Editing a nanobody against a VapC toxin

The target is a type II toxin-antitoxin system VapC family toxin from Sphingomonadales: MSRVFDASAVLALLNNEKGAGKAASLIAGSSLSAVKAIEVQQKLIDVGMEAVAAETMLASLGLHITPFDAQQASIAASLRPIARQHRLSLADCACIALSRALQLPALSGDQAWKQISKEAGFTFDNVRR

The starting binder is a 116-residue nanobody: EVKLVESGGGLVQPGGSLRLSCAASGSILDFLTIGWYRQTPGKQRDLVADIGLFGNINYGDSVKGRFTISRDNTKNTVYLQMNSLKPEDTAVYYCYGLILGEPPYWGQGTQVTVSS

Computed backbone of the complex, before any changes:
């Protein structure tokens, strides 16, 4: 069943953290915001990967990397009161906007998303269960 | 071709220390998980320690507090520091690595013998 992956869910798989098995079972054919792909690739580069290798590693996971567009920007902008109160990054808002646009659950390890999911209008799925 | 080559095994007295090395023929950053299993004759391979791409570490219960896994990405090498060795640590130690979507890669193994 398809999800919108947060960076933390991708990283749980890549780092063999709690929830790696769940992430592995869901990742193929799921979506990742192009804005969140920045986070994943930067993390890979930080541990010493060349940029092309980081891109290749991410591409090998079978995620559909979804471009960020004006509709998603409007949804993400509408989150501003929630984002200010709960310290959501711009990239978090992009992930949530994609989740709302596709009407698919957002898979994340960030427990703070559970609290905001009703108000922000998306379904939270906990990668760590 | 992906190869994992262990070194550093040998004979040591109880209470002693050894350091195992595992050299990868390519980049160890290709592995989501890299680490060590050990096997005694007639038994299954048991997890000793592994380390994830971003540093998440798991240890087997019997080695916690005595063994330390680490890696050097620039040398494409993972290390296992084994302190306070006991006779029950006697085993063949295998380096292993996991690449997404592939069966585990295994080294040839290195013998560790803890005996007085």
């Amino acid at each position: 069943m398809s999800r919108v992956f947060d960076a933390s869910a991708v990283l749980a798989l890549l780092n063999n953290e709690k929830g790696a098995g769940k992430a592995a079972s869901l990742i193929a054919g799921s979506s990742l915001s192009a804005v969140k792909a920045i986070e994943v690739q930067q993390k890979l580069i930080d541990v010493g990967m060349e940029a092309v290798a980081a891109e290749t590693m991410l591409a090998s996971l079978g995620l559909h990397i979804t471009p960020f567009d004006a509709q998603q920007a409007s949804i993400a902008a509408s989150l501003r009161p929630i984002a200010r109160q709960h310290r959501l990054s711009l990239a978090d808002c992009a992930c949530i906007a994609l989740s709302r646009a596709l009407q698919l659950p957002a898979l994340s390890g960030d427990q703070a998303w559970k609290q905001i999911s009703k108000e922000a209008g998306f379904t939270f799925d906990n990668v760590r269960r | 071709e992906v190869k994992l080559v262990e070194s550093g095994g040998g004979l040591v007295q109880p209470g002693g220390s050894l350091r195992l090395s595992c050299a990868a023929s390519g980049s160890i950053l290709d592995f989501l998980t890299i680490g060590w299993y050990r096997q005694t004759p007639g038994k299954q391979r048991d997890l000793v320690a592994d380390i994830g791409l971003f540093g998440n570490i798991n240890y087997g219960d019997s080695v916690k507090g005595r063994f330390t896994i680490s890696r050097d990405n620039t040398k494409n090498t993972v290390y296992l520091q084994m302190n306070s060795l006991k006779p029950e640590d006697t085993a063949v130690y295998y380096c292993y690595g996991l690449i997404l979507g592939e069966p585990p890669y295994w080294g040839q193994g290195t013998q560790v013998t803890v005996s007085s």

The target site combines helical residues (Leu11, Leu13, Leu14, Asn15, Lys43, Leu44, Val47, Met57, Ser60, Leu61) with loop residues (Asn16, Glu17, Gly48, Met49). It offers plenty of hydrophobic surface, along with a polar stretch from Asn15 to Glu17. Every edit is to the binder, which is numbered sequentially rather than by an antibody scheme. All structures and outcomes here are computed, not measured, and real binding may differ.

1. What do L32F and F54Y do to the starting design? In CDR1, Leu32 touches target Leu14. In CDR2, Phe54 lies against target Leu11, Leu14, Asn15, Lys43, Leu44 and Val47, and its backbone hydrogen-bonds to Asn15. Prediction: binding is reduced, and the start remains the running best. Phe32 adds target Leu13, while Tyr54 loses Leu14. A hydroxyl may suit this largely hydrophobic patch poorly, though either edit could be responsible.

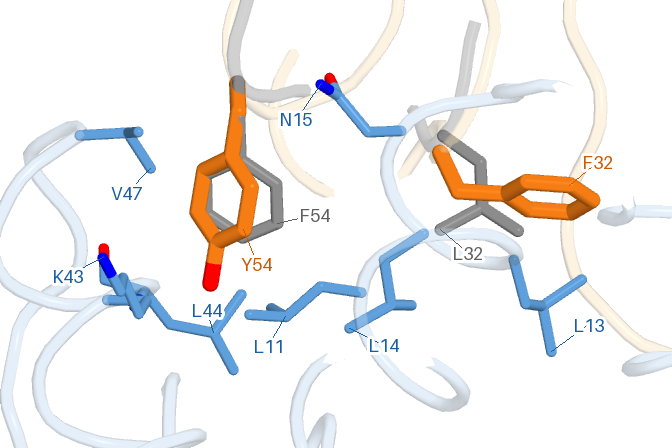
F54Y and L32F near target Leu11, Leu13, Leu14 and Val47, with old side chains in gray, new ones in orange and target residues in blue. Here and below, any dashes link polar atoms that lie close in one sampled model; only those that persist from model to model count as bonds in the text.

2. How do L29H and G52R fare? Leu29 in CDR1 rests on target Gly48 and Met49, and Gly52 in CDR2 grazes target Asn15. Prediction: the pair weakens binding. His29 hydrogen-bonds to the backbone of target Val47 but leaves Met49. Arg52 bonds to the backbone of target Asn16, while binder residues 55 and 56 each lose a hydrogen bond. The new bonds may not repay what they displace.

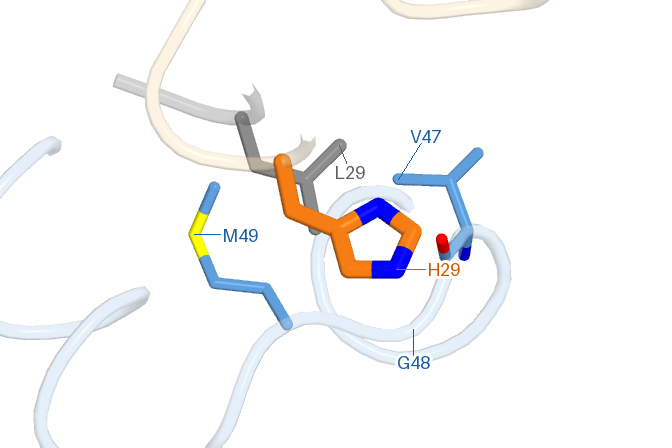
L29H beside target Val47, Gly48 and Met49.

3. What about L29F with F54H? Leu29 covers the target's Gly48–Met49 loop, and Phe54 fills the patch around target Leu11 and Val47. Prediction: the complex is greatly destabilized. No reliable binding arrangement emerges, so there are no new contacts to read. Burying a polar histidine among hydrophobic residues is one plausible cost.

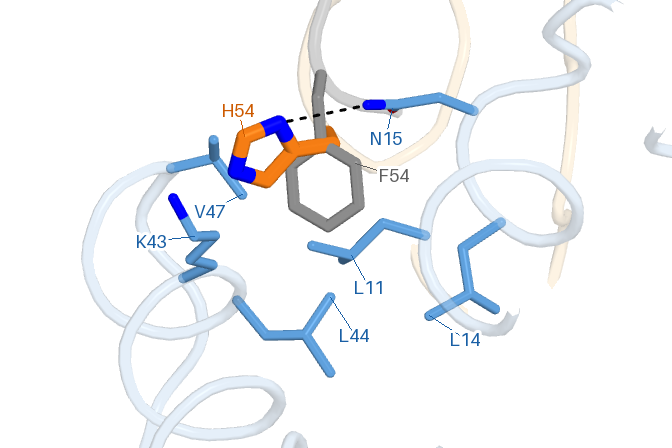
F54H among target Leu11, Leu14, Lys43, Leu44 and Val47.

4. What follows from T33Y and L53N? Thr33 in CDR1 only brushes target Asn16. Leu53 in CDR2 contacts target Leu14 and Leu44, with a backbone hydrogen bond to Asn15. Prediction: the effect is strongly negative, and the binder's placement becomes uncertain. Asparagine may be too polar for these leucines, or tyrosine too large beside Asn16.

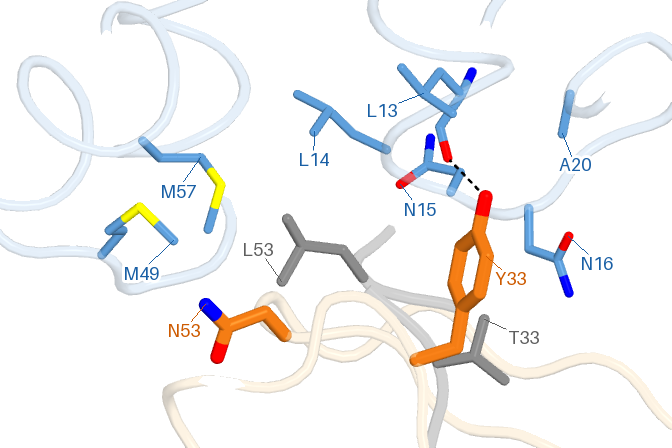
T33Y and L53N near target Leu14, Asn15, Asn16 and Met57.

5. How does the complex respond to F54D and G55A? Phe54 sits in the hydrophobic patch, and both it and Gly55 bond to target Asn15 through their backbones. Prediction: binding is sharply reduced, with no dependable docking. Although target Lys43 is nearby, aspartate would probably pay heavily for shedding water among the leucines.

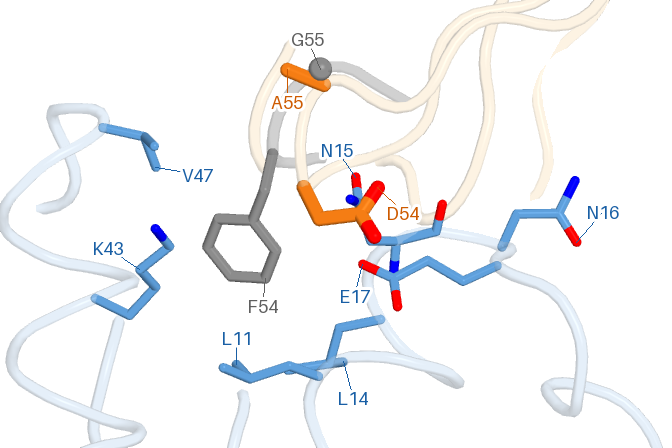
F54D and G55A, laid onto the earlier design's pose, near target Leu11, Asn15, Lys43 and Val47.

6. What happens with D30I and N56D? Asp30 in CDR1 is at the fringe of target Met57. Asn56 in CDR2 hydrogen-bonds to target Asn15 and the backbone of Asn16, and touches Glu17. Prediction: binding weakens severely, and the modelled complex is unreliable. Aspartate lacks asparagine's side-chain hydrogen-bond donor and could repel Glu17.

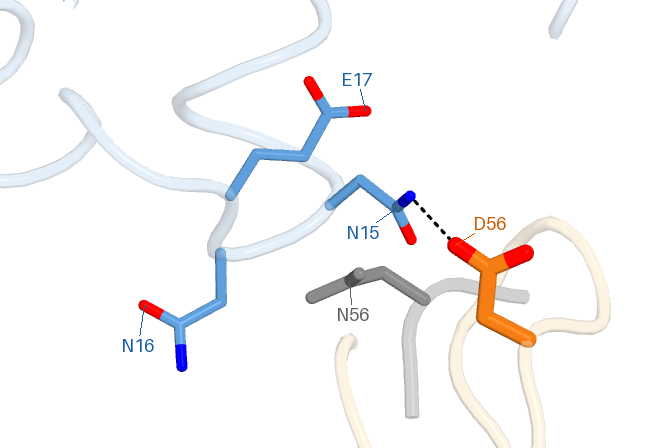
N56D next to target Asn15, Asn16 and Glu17.

7. Where do L29T and G55L lead? Leu29 leans on target Gly48 and Met49, while Gly55 makes its backbone bond to target Asn15. Prediction: the pair strongly destabilizes the complex, leaving its geometry unresolved. Threonine may cover Met49 less well, but its effect cannot be separated from that of Leu55.

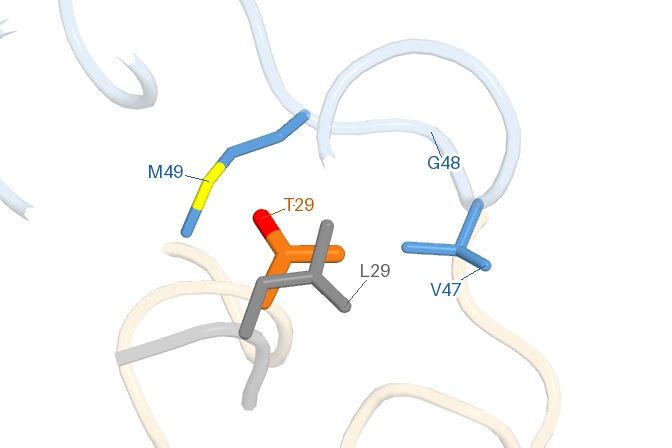
L29T by target Val47, Gly48 and Met49.

8. What do L100I and G101N do in CDR3? Leu100 touches target Leu61, and Gly101 has no consistent partner. Prediction: binding is improved, and both edits enter the running best. Ile100 keeps the Leu61 contact, and Asn101 hydrogen-bonds to the backbone of target Ser60. Elsewhere, binder Leu32 reaches target Met57, while framework Asn73 loses its bond to the backbone of target Val47. An extra polar anchor beside intact hydrophobic packing may explain the gain.

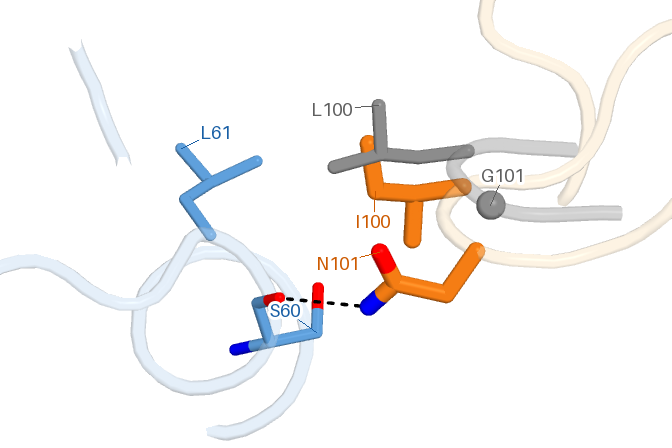
L100I and G101N beside target Ser60 and Leu61.

9. How do T33S and N101F compare? Thr33 skims target Asn16, and Asn101 holds the new bond to target Ser60. Prediction: binding is essentially unchanged, so the running best stays. Ser33 settles against Asn16, and Phe101 trades the hydrogen bond for packing on target Leu61. Gains and losses seem to balance, suggesting that the Ser60 bond is replaceable.

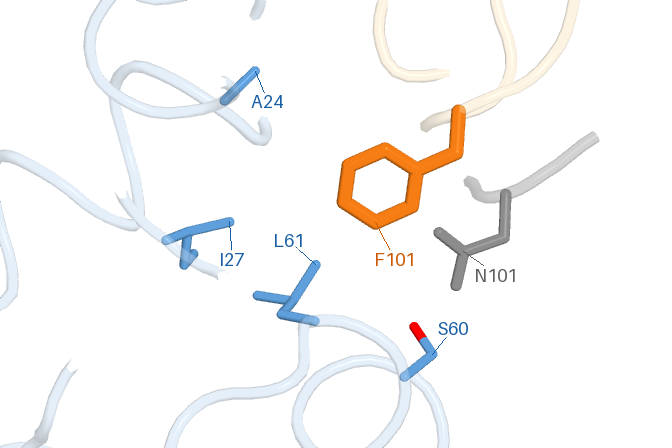
N101F near target Ala24, Ile27, Ser60 and Leu61.

10. What comes of G52Y and F54V? Gly52 lies just within reach of target Asn15, and Phe54 spans the patch from target Leu11 to Val47. Prediction: the effect is negative. Tyr52 contacts target Asn15 and Asn16, but Val54 gives up Leu11, Leu44 and Val47, and binder Asp50 loses a hydrogen bond to Asn16. Valine may be too short, or tyrosine may disturb the polar stretch.

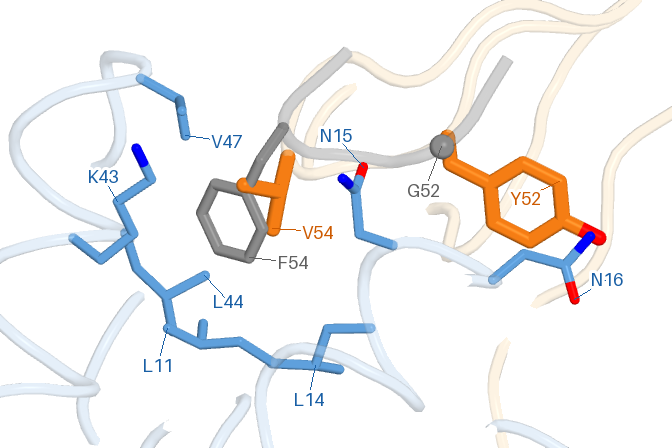
F54V and G52Y around target Leu11, Leu14, Asn15, Asn16 and Lys43.

11. What is the effect of L29Y and D30E? Leu29 now touches target Val47, Gly48 and Met49, while Asp30 hardly meets target Met57. Prediction: binding is reduced. Tyr29 keeps all three contacts and adds a bond to the Val47 backbone, and Glu30 stays peripheral. Binder Leu53 loses target Met49 and Asn101 loses its Ser60 bond, so the cost may lie in shifts elsewhere.

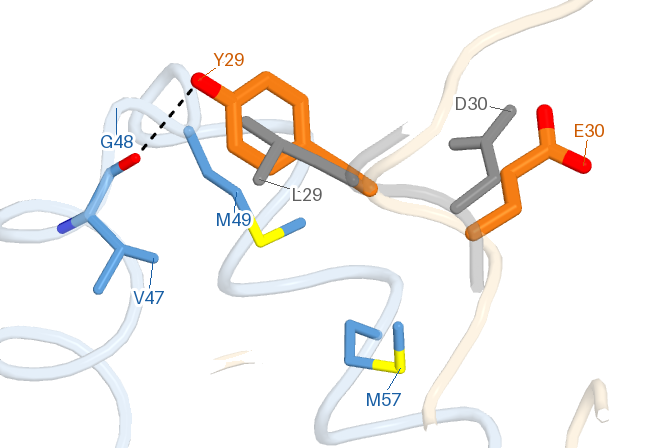
L29Y and D30E near target Val47, Gly48, Met49 and Met57.

12. What if L32F is paired with N56D? Leu32 contacts target Leu14 and Met57, and Asn56 engages target Asn15, Asn16 and Glu17. Prediction: the complex is heavily destabilized and cannot be modelled with confidence. N56D has now accompanied a large drop with two different partners, which fits an unfavorable charge beside Glu17.

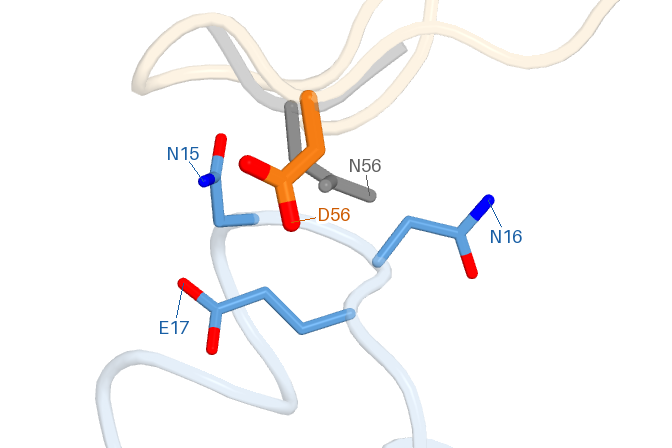
N56D facing target Asn15, Asn16 and Glu17.

13. How do F54Y and N56A work together? Phe54 occupies the hydrophobic patch, and Asn56 bonds to target Asn15 and Asn16. Prediction: binding is greatly reduced, with no trustworthy placement. The drop exceeds that with F54Y in trial 1. Since alanine is uncharged, this suggests that the Asn56 amide itself matters.

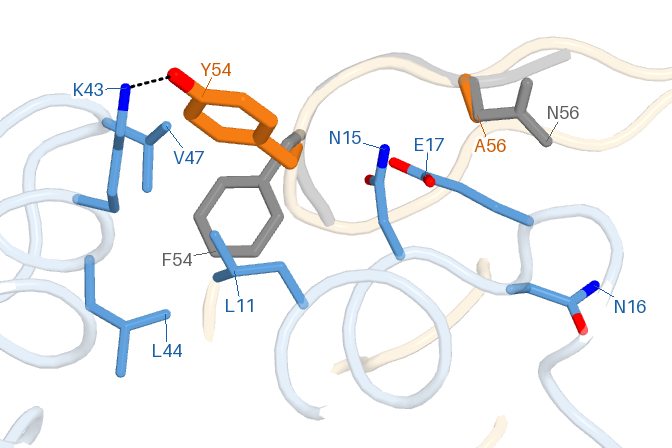
F54Y and N56A near target Leu11, Asn15, Asn16, Glu17 and Val47.

14. And T33V with F54Y? Thr33 makes marginal contact with target Asn16, while Phe54 nestles against target Leu11, Leu14 and their neighbors. Prediction: these edits weaken binding. Val33 meets Asn16 and Tyr54 keeps all of phenylalanine's partners, though binder Leu29 loses target Val47. The contacts explain little, but a partly buried hydroxyl would fit all three Tyr54 variants.

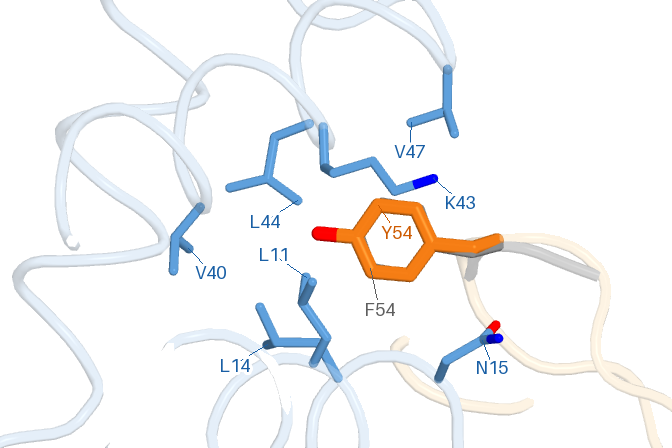
F54Y among target Leu11, Leu14, Val40, Lys43, Leu44 and Val47.

15. What do G52M, G55V and I100Y do together? Gly52 grazes target Asn15, Gly55 bonds to it through the backbone, and Ile100 rests on target Leu61. Prediction: the effect is strongly negative, and no convincing complex forms. All three edits add bulk, so crowding is possible, but none can be singled out.

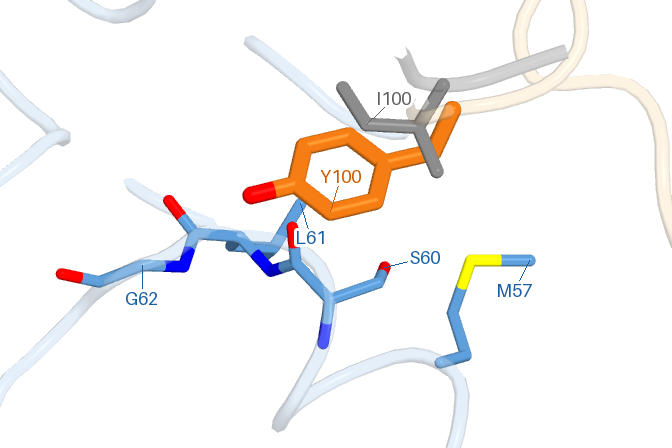
I100Y, laid onto the earlier design's pose, near target Met57, Ser60, Leu61 and Gly62.

16. How do L29S and L53K fare? Leu29 covers target Val47 through Met49, and Leu53 touches Met49 while its backbone bonds to target Asn15. Prediction: binding weakens drastically, leaving the binder's position in doubt. Both leucines around Met49 become polar residues, which probably strips that surface of its hydrophobic cover.

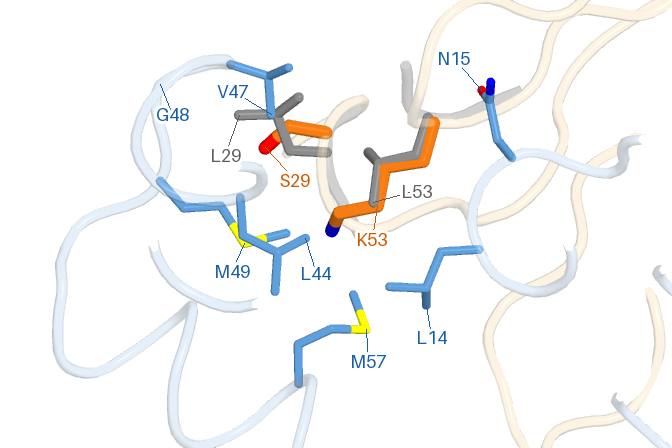
L53K and L29S, laid onto the earlier design's pose, near target Leu44, Val47, Met49 and Met57.

17. What about T33A and F54L? Thr33 brushes target Asn16, and Phe54 contacts target Leu11, Leu14, Asn15, Lys43, Leu44 and Val47. Prediction: the pair stabilizes the complex and joins the running best. Ala33 sits against Asn16. Leu54 gives up Leu14 and Leu44 but keeps the rest, including the Asn15 bond, while binder Leu53 picks up target Leu44 and Met57. The smaller side chains may let the loops seat better, with Leu54 still reaching further than valine did.

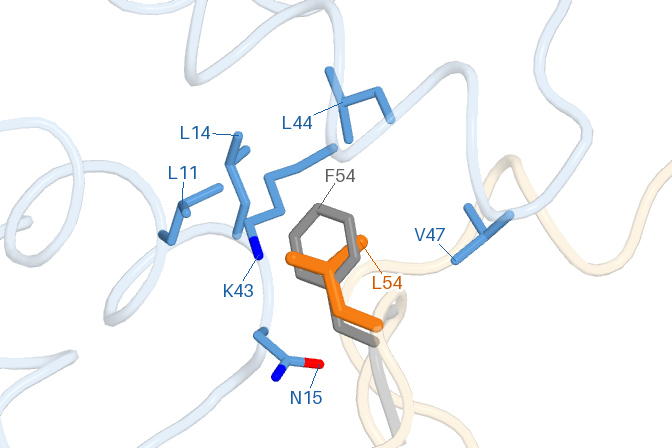
F54L among target Leu11, Leu14, Asn15, Lys43, Leu44 and Val47.

18. What happens with D30I, L32V and G55E? Asp30 lies at the edge of target Met57, Leu32 now touches target Leu13 and Leu14, and Gly55 bonds to target Asn15. Prediction: binding is improved, and all three edits are kept. Ile30 remains peripheral, Val32 retains Leu14, and Glu55 preserves the backbone bond. Binder Leu53 gains target Val47 and Ile100 gains target Leu13, while Asn101 loses its Ser60 bond. Repacking may be the reason, though the contacts do not show which edit helps. Position 55 evidently need not be glycine, and N56D looks the likelier cause of the drop in trial 6.

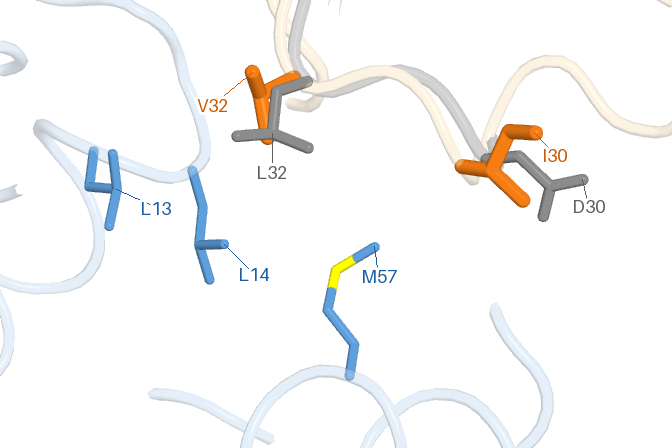
L32V and D30I near target Leu13, Leu14 and Met57.

The overall best design comes from trial 18 and carries D30I, L32V, T33A, F54L, G55E, L100I and G101N: EVKLVESGGGLVQPGGSLRLSCAASGSILIFVAIGWYRQTPGKQRDLVADIGLLENINYGDSVKGRFTISRDNTKNTVYLQMNSLKPEDTAVYYCYGLIINEPPYWGQGTQVTVSS

Its interface is modelled with confidence, and its predicted binding is greatly improved over the start.

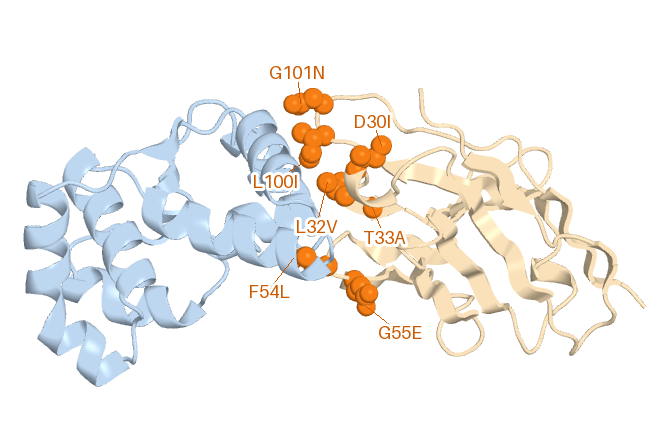
The final complex, with the target in pale blue, the binder in pale orange and side chains that differ from the start as orange spheres.

What does this target want from a binder? The predictions favor a CDR2 that combines hydrophobic packing with hydrogen bonds. Binder Leu53 covers target Leu44, Val47, Met49 and Met57, while Leu54 covers Leu11, Lys43 and Val47. The backbone of binder residues 53 to 56 bonds to target Asn15, and binder Asp50 and Asn56 bond to target Asn16. Position 56 appears to need its neutral amide.

Around that core, the predictions favor aliphatic side chains: binder Leu29 on target Met49, Val32 on Leu14, a small Ala33 by Asn16, and Ile100 on Leu13 and Leu61. Framework Asn73 adds a bond to the target's Val47 backbone, and position 101 accepts either asparagine or phenylalanine.

They disfavor polar or charged residues at binder positions 29, 53 and 54, tyrosine at 54, aspartate or alanine at 56, phenylalanine at 32 and bulky replacements for Gly52. Every trial changes at least two residues, so these preferences are inferred from combinations.